The binder covered a patch of the sulfurtransferase-like selenium metabolism protein YedF from Syntrophothermus, made up of exposed strands, the loops beside them and the flanking helices. It was a 76-residue minibinder that met this surface mainly with its third and fourth helices. Every structure and binding outcome described here was predicted by computation, not measured.

Target sequence: MERIVDARDLSGVLTPSLSPVEQAVLLVTGRTLGRGEEDLGKKLMRSFLFNLSQREGVVKTIVLINSGVLLAIEGSDVVEYLMTLERSGVEVLSCNACLDYYRVREKLMVGTVTNMYNVIDLLANAYKVITV

Starting binder: GALREARRAFERFREGGVRLAEEFLRALRRALEEARGERAQREVFNLAREFVRVLRKLAKSPAEYDRVRRELRKVQ

Computed backbone of the complex, before any changes:
Amino acid sequence: MERIVDARDLSGVLTPSLSPVEQAVLLVTGRTLGRGEEDLGKKLMRSFLFNLSQREGVVKTIVLINSGVLLAIEGSDVVEYLMTLERSGVEVLSCNACLDYYRVREKLMVGTVTNMYNVIDLLANAYKVITV
Amino acid sequence: GALREARRAFERFREGGVRLAEEFLRALRRALEEARGERAQREVFNLAREFVRVLRKLAKSPAEYDRVRRELRKVQ
Repeated sequence: MERIVDARDLSGVLTPSLSPVEQAVLLVTGRTLGRGEEDLGKKLMRSFLFNLSQREGVVKTIVLINSGVLLAIEGSDVVEYLMTLERSGVEVLSCNACLDYYRVREKLMVGTVTNMYNVIDLLANAYKVITV
Repeated sequence: GALREARRAFERFREGGVRLAEEFLRALRRALEEARGERAQREVFNLAREFVRVLRKLAKSPAEYDRVRRELRKVQ
């Protein structure tokens, strides 16, 4: 069995100052962190994004899909953290079909729009994907 | 086609600075209107992503960056 092996093992030494190509793609699949109580999940997502916004070099791209797109719209209690991340160089991408489903396209406050075709490319080519 | 025009406008923006952002955004809008299917739309979305990366480097202040980003939002 050969797990070495490949470029992932060689670049698998995790440090806070990873190069942009080695930084993770963060896939956010909903507006709550984890399953369970909705109010707790919302509080956990807020804490997660706040703390992420205080660190550099952890992620290079945040991809928002499903109800996760609601984090990037007007009135979201976390939009300021996403803006901080974007200003520091992190890309924030929202799924166009998801924005259309919620009818919030015109309310997008941070990041740019992407589609599922591009999301597949992003995930497949990522050094590391963190899914929340 | 409109995507090719948008790419040429992007190169002018990259070399000429934020003053050329509106020209690029008009070309980007046309490219998005002409794109058919998810693969073609991806190319337009990716060009917008490149625009943001360069804008972050070229903008002279947070206010200038935010102003141009609001204009991009109107296109998307």

Each round made one substitution in the parent, meaning the best design up to that point, and was compared with it. Substituted positions always belong to the binder.

## Round 1: R to M at position 69

R69, on helix 4, formed a salt bridge with target E86 and a hydrogen bond to the backbone of target G111. With methionine there, predicted affinity was far lower, and no reliable complex emerged. Methionine can make neither bond, and this parent apparently had nothing to compensate.

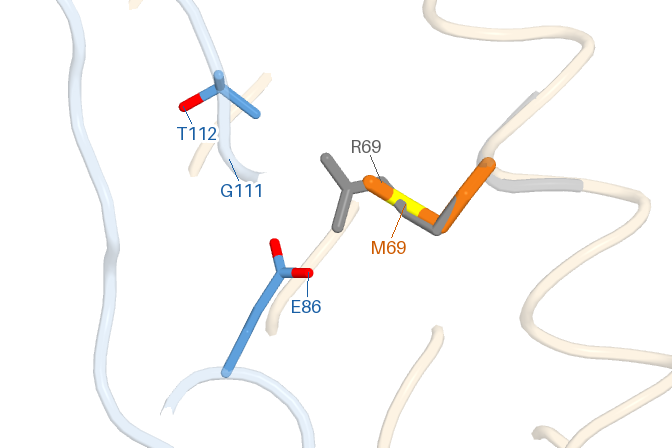
R to M at position 69, overlaid on the parent's pose near target E86, G111 and T112, with the old side chain gray, the new one orange and target residues blue. Throughout, dashed lines are the polar contacts of just the one model drawn; the text follows the consensus of the predictions, so the two can differ.

## Round 2: V to A at position 52

V52, on helix 3, only grazed target E86 and T112. The predicted effect was strongly negative, leaving the binder without a dependable placement. Such light contacts do not explain the loss, though valine may have supported the binder's own packing.

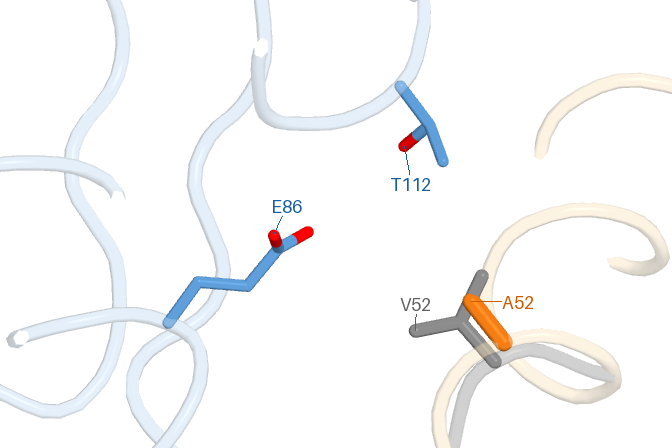
V to A at position 52, overlaid on the parent's pose near target E86 and T112.

## Round 3: R to L at position 56

R56, on helix 3, hydrogen bonded to the backbone of target R87 and rested against target G89. Leucine gave much lower predicted affinity and no convincing binding mode. Exposed backbone at a helix end suits a hydrogen bond donor, which a leucine side chain lacks.

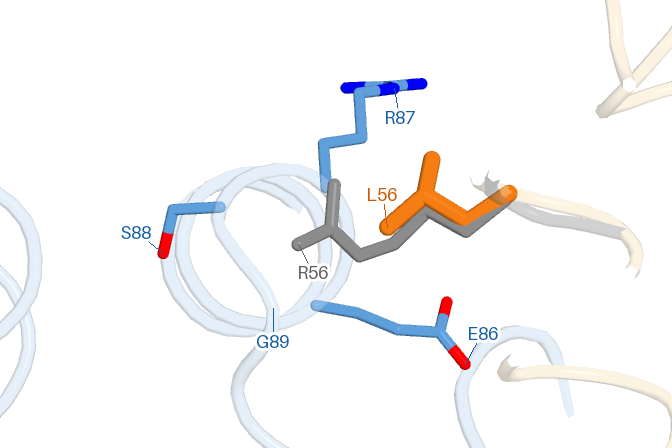
R to L at position 56, overlaid on the parent's pose near target E86, R87, S88 and G89.

## Round 4: F to V at position 45

F45, on helix 3, lay across target V113, T114 and N115. The substitution had a large negative predicted effect, and the docking became uncertain. Valine is also hydrophobic, but was probably too short to cover the stretch that the ring spanned.

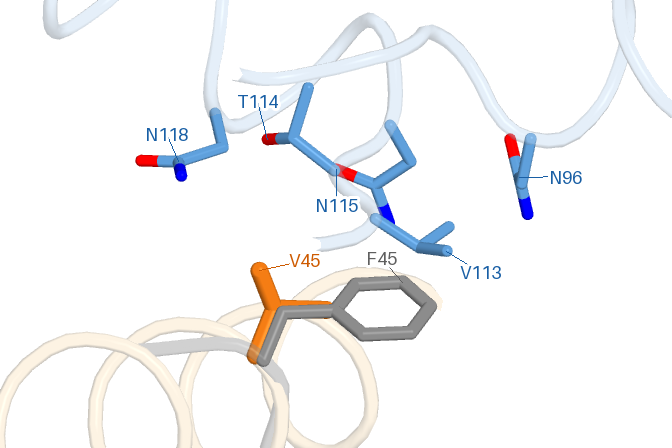
F to V at position 45, overlaid on the parent's pose near target N96, V113, T114, N115 and N118.

## Round 5: R to Q at position 49

R49, on helix 3, paired with target E91 and packed against target L93. Predicted affinity was about the same, so the parent stayed. Glutamine kept the L93 contact, while the salt bridge and the bond from binder N46 to target N118 disappeared. The charge pair seemed dispensable, perhaps because water competes for exposed charges.

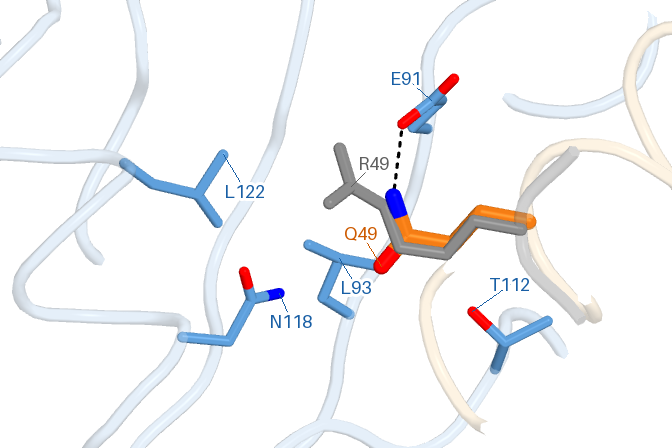
R to Q at position 49, with target E91, L93, T112, N118 and L122.

## Round 6: R to E at position 69

This substitution reversed the charge of the arginine that linked target E86 and G111. The predicted effect was sharply negative, with no trustworthy pose. Glutamate removed both links and probably added repulsion from E86.

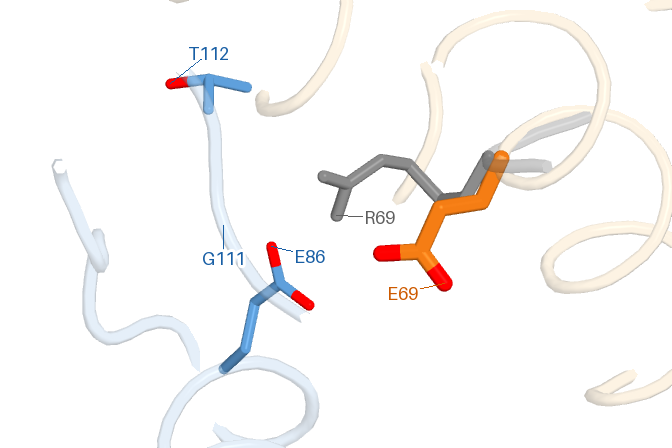
R to E at position 69, overlaid on the parent's pose near target E86, G111 and T112.

## Round 7: R to M at position 56

Methionine replaced the arginine that reached the target's R87 backbone and G89. Predicted affinity was far lower, and the complex could not be modelled with confidence. Methionine has more reach than leucine, so their shared result suggested that length could not replace arginine's polar tip.

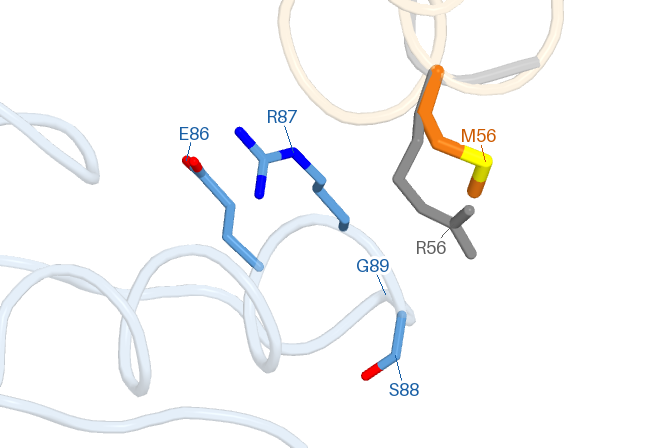
R to M at position 56, overlaid on the parent's pose near target E86, R87, S88 and G89.

## Round 8: R to D at position 73

R73, on helix 4, leaned on M109 in a target loop. Aspartate had a strongly negative predicted effect and yielded no reliable arrangement. It was likely too short to reach the loop, and its charge may have suited the nearby backbone carbonyls poorly.

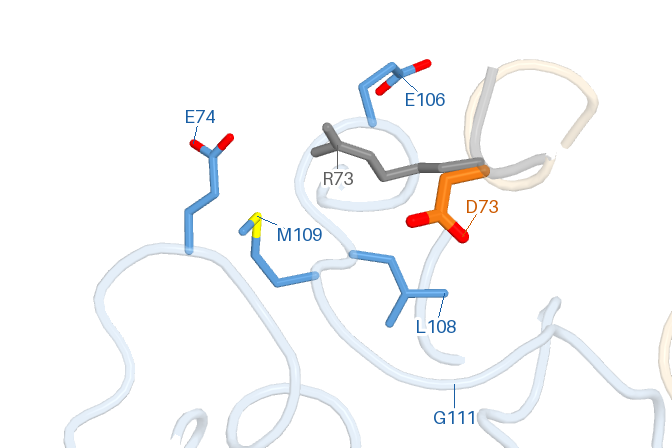
R to D at position 73, overlaid on the parent's pose near target E74, E106, L108, M109 and G111.

## Round 9: R to P at position 73

The same arginine, in contact with target M109, became proline. Predicted affinity was again much lower, with the binder's position unresolved. Besides lacking reach, proline has no backbone NH and may have distorted the end of helix 4.

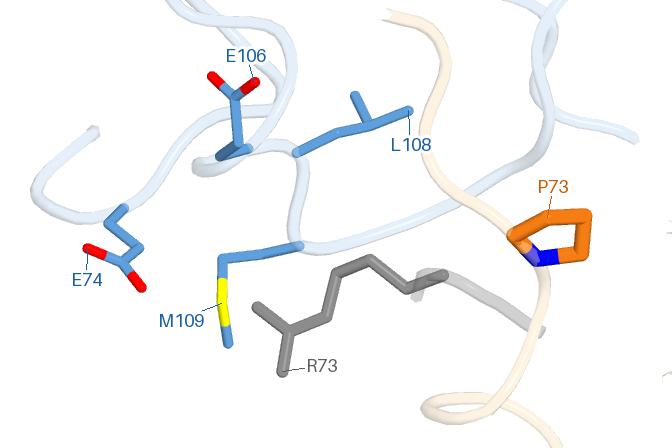
R to P at position 73, overlaid on the parent's pose near target E74, E106, L108 and M109.

## Round 10: R to S at position 69

Serine took the place of the arginine bonded to target E86 and G111. The predicted effect was heavily negative, and no credible complex formed. With hydrophobic, acidic and small polar replacements faring alike, this parent appeared to depend on the arginine's bonds.

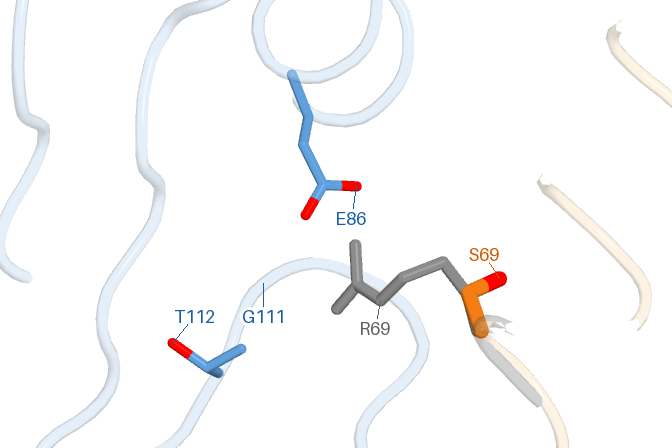
R to S at position 69, overlaid on the parent's pose near target E86, G111 and T112.

## Round 11: D to Y at position 66

D66, on helix 4, made a salt bridge with target R87. Tyrosine gave higher predicted affinity, and this design became the parent. Y66 packed against target M83 and R87 and hydrogen bonded to R87. Binder F45 also gained contact with target N96, and binder V52 with target T112. The ring probably buried more surface than aspartate while still offering a polar partner.

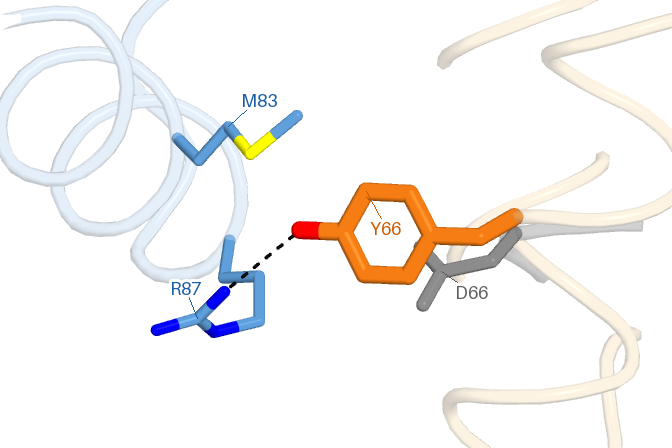
D to Y at position 66, with target M83 and R87.

## Round 12: Q to R at position 41

Q41, on helix 3, just brushed target N96 and N115. The predicted effect was negative, and the parent was kept. Arginine touched the same residues just as lightly, and binder E38 gained a hydrogen bond to N115, so the contacts did not account for the decline.

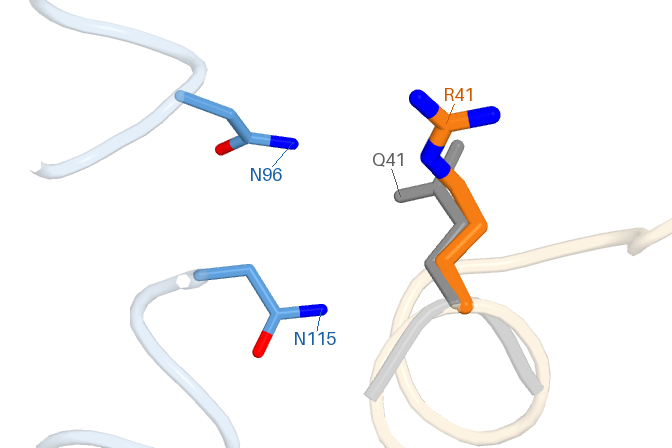
Q to R at position 41, with target N96 and N115.

## Round 13: R to N at position 42

R42, on helix 3, packed against target Y117 and N118 and formed a salt bridge with target D121. Predicted affinity was essentially unchanged, and asparagine was not adopted. It kept the packing without the salt bridge, while binder N46 lost its bond to N118 and binder V52 slipped from target T112. The D121 pairing appeared to offer little net benefit.

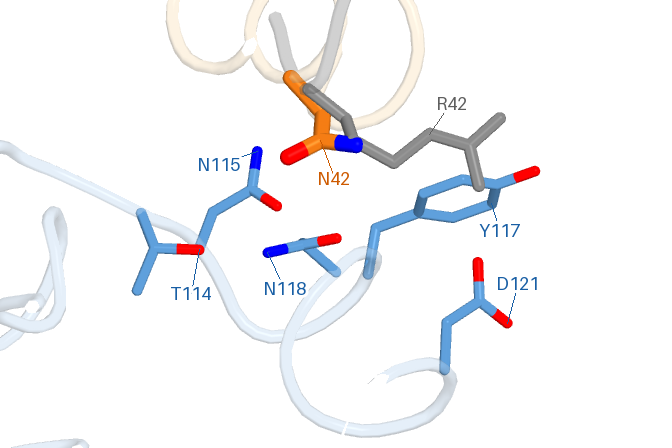
R to N at position 42, with target T114, N115, Y117, N118 and D121.

## Round 14: N to S at position 46

N46, on helix 3, hydrogen bonded to target N118. Serine lowered predicted affinity and was dropped. It made no stable target contact, presumably being too short. The same bond had vanished without cost in rounds 5 and 13, however, so its loss was probably not the whole explanation.

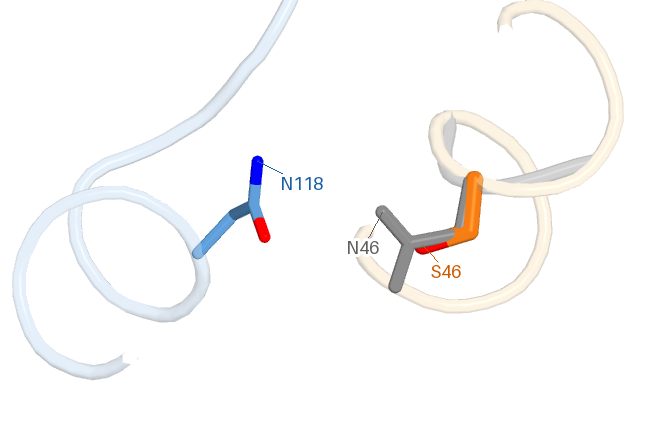
N to S at position 46, with target N118.

## Round 15: R to A at position 42

Alanine replaced the arginine that lay on target Y117 and N118 and paired with target D121. The predicted effect was strongly positive, making this the new parent, with both Y66 and A42. Alanine still touched Y117, and its backbone now hydrogen bonded to N118. Binder V52 and R73 lost contact with target T112 and L108, respectively. A very small side chain probably let helix 3 settle closer, which the mid-sized asparagine had not achieved.

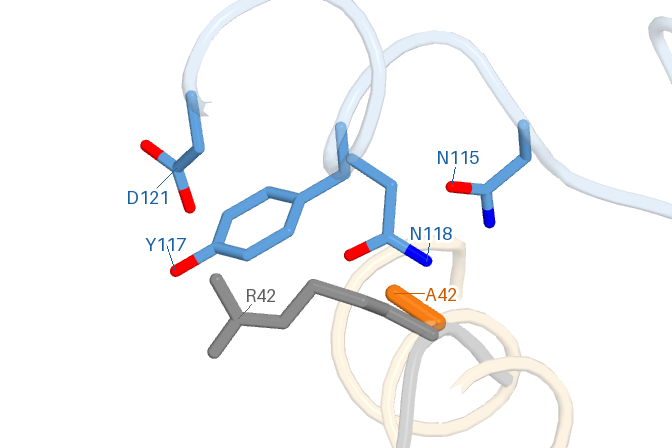
R to A at position 42, with target N115, Y117, N118 and D121.

## Round 16: R to M at position 69

The substitution from round 1 was repeated in the current parent, where R69 still bonded to target E86 and G111. Predicted affinity was higher, and M69 was carried forward.

Methionine itself only skimmed target E86, G111 and T112. Around it, binder Y65 gained a hydrogen bond to E86, binder L72 packed against T112, and binder R73 regained target L108, although binder R56 lost its bond to the target's R87 backbone. Plausibly Y66, A42 or both now held the binder well enough for it to give up the arginine and let neighboring residues move in. The same substitution thus had opposite predicted effects in different parents.

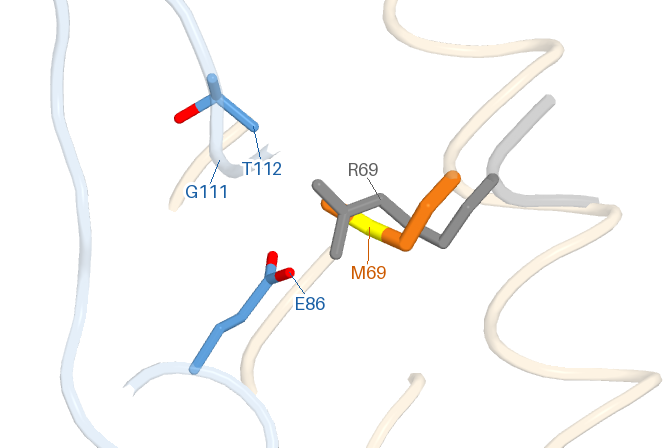
R to M at position 69, with target E86, G111 and T112.

## Round 17: Q to E at position 41

Q41 still made only glancing contact with target N96 and N115. The predicted effect was neutral, and the parent stood. Glutamate added a hydrogen bond to N96, but the cost of partly shielding a charge from water may have cancelled the gain.

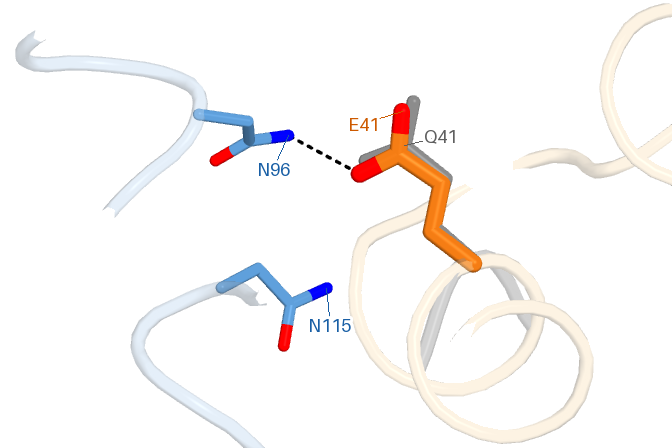
Q to E at position 41, with target N96 and N115.

## Round 18: A to R at position 42

A42 sat against target Y117 and N118, with its backbone bonded to N118. Restoring arginine made predicted affinity far lower, so alanine stayed. The salt bridge to target D121 returned, but the backbone bond was lost, as was the contact of binder F45 with target N96. This supported the idea that close approach mattered more here than charge pairing.

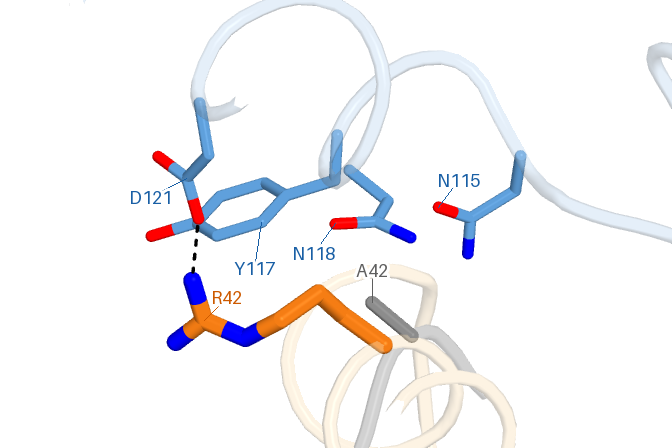
A to R at position 42, with target N115, Y117, N118 and D121.

## The resulting design

The best design came from round 16 and combined D to Y at position 66, R to A at position 42 and R to M at position 69. Its predicted affinity was far higher than that of the start, and its interface was modelled with confidence.

Final binder: GALREARRAFERFREGGVRLAEEFLRALRRALEEARGERAQAEVFNLAREFVRVLRKLAKSPAEYYRVMRELRKVQ

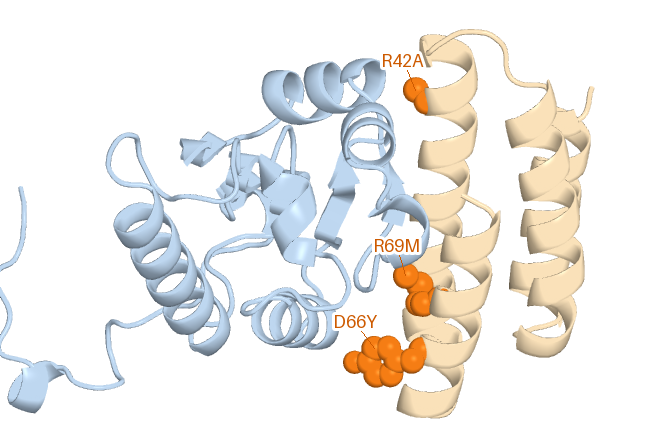
The whole final complex, with the target pale blue, the binder pale orange and the side chains that differ from the start as orange spheres.

## What the predictions favored on this target

On helix 3, the predictions favored a tiny side chain at position 42 against target Y117 and N118, and a large ring at 45 across target N96 and V113 to N115. They preferred asparagine to serine at 46 and valine to alanine at 52. Arginine suited position 56, where it finally bonded to the backbone of target E86.

On helix 4, they favored tyrosine at 66 against target R87 and a long hydrogen bond donor at 73, where arginine ended up bonded to the backbone of target L108, M109 and G111. Methionine was preferred at 69 only with Y66 and A42 present, with binder Y65 then serving target E86. Binder E38, R39, L72 and Q76 also made contacts but were never varied.

The choices to avoid were arginine at 41 or 42, a small side chain at 45, hydrophobic replacements at 56, aspartate or proline at 73, and removing R69 from an otherwise unchanged starting design. Salt bridges to target E91, D121 and R87 were expendable in the predictions, which tended to reward close packing and hydrogen bonds involving backbone.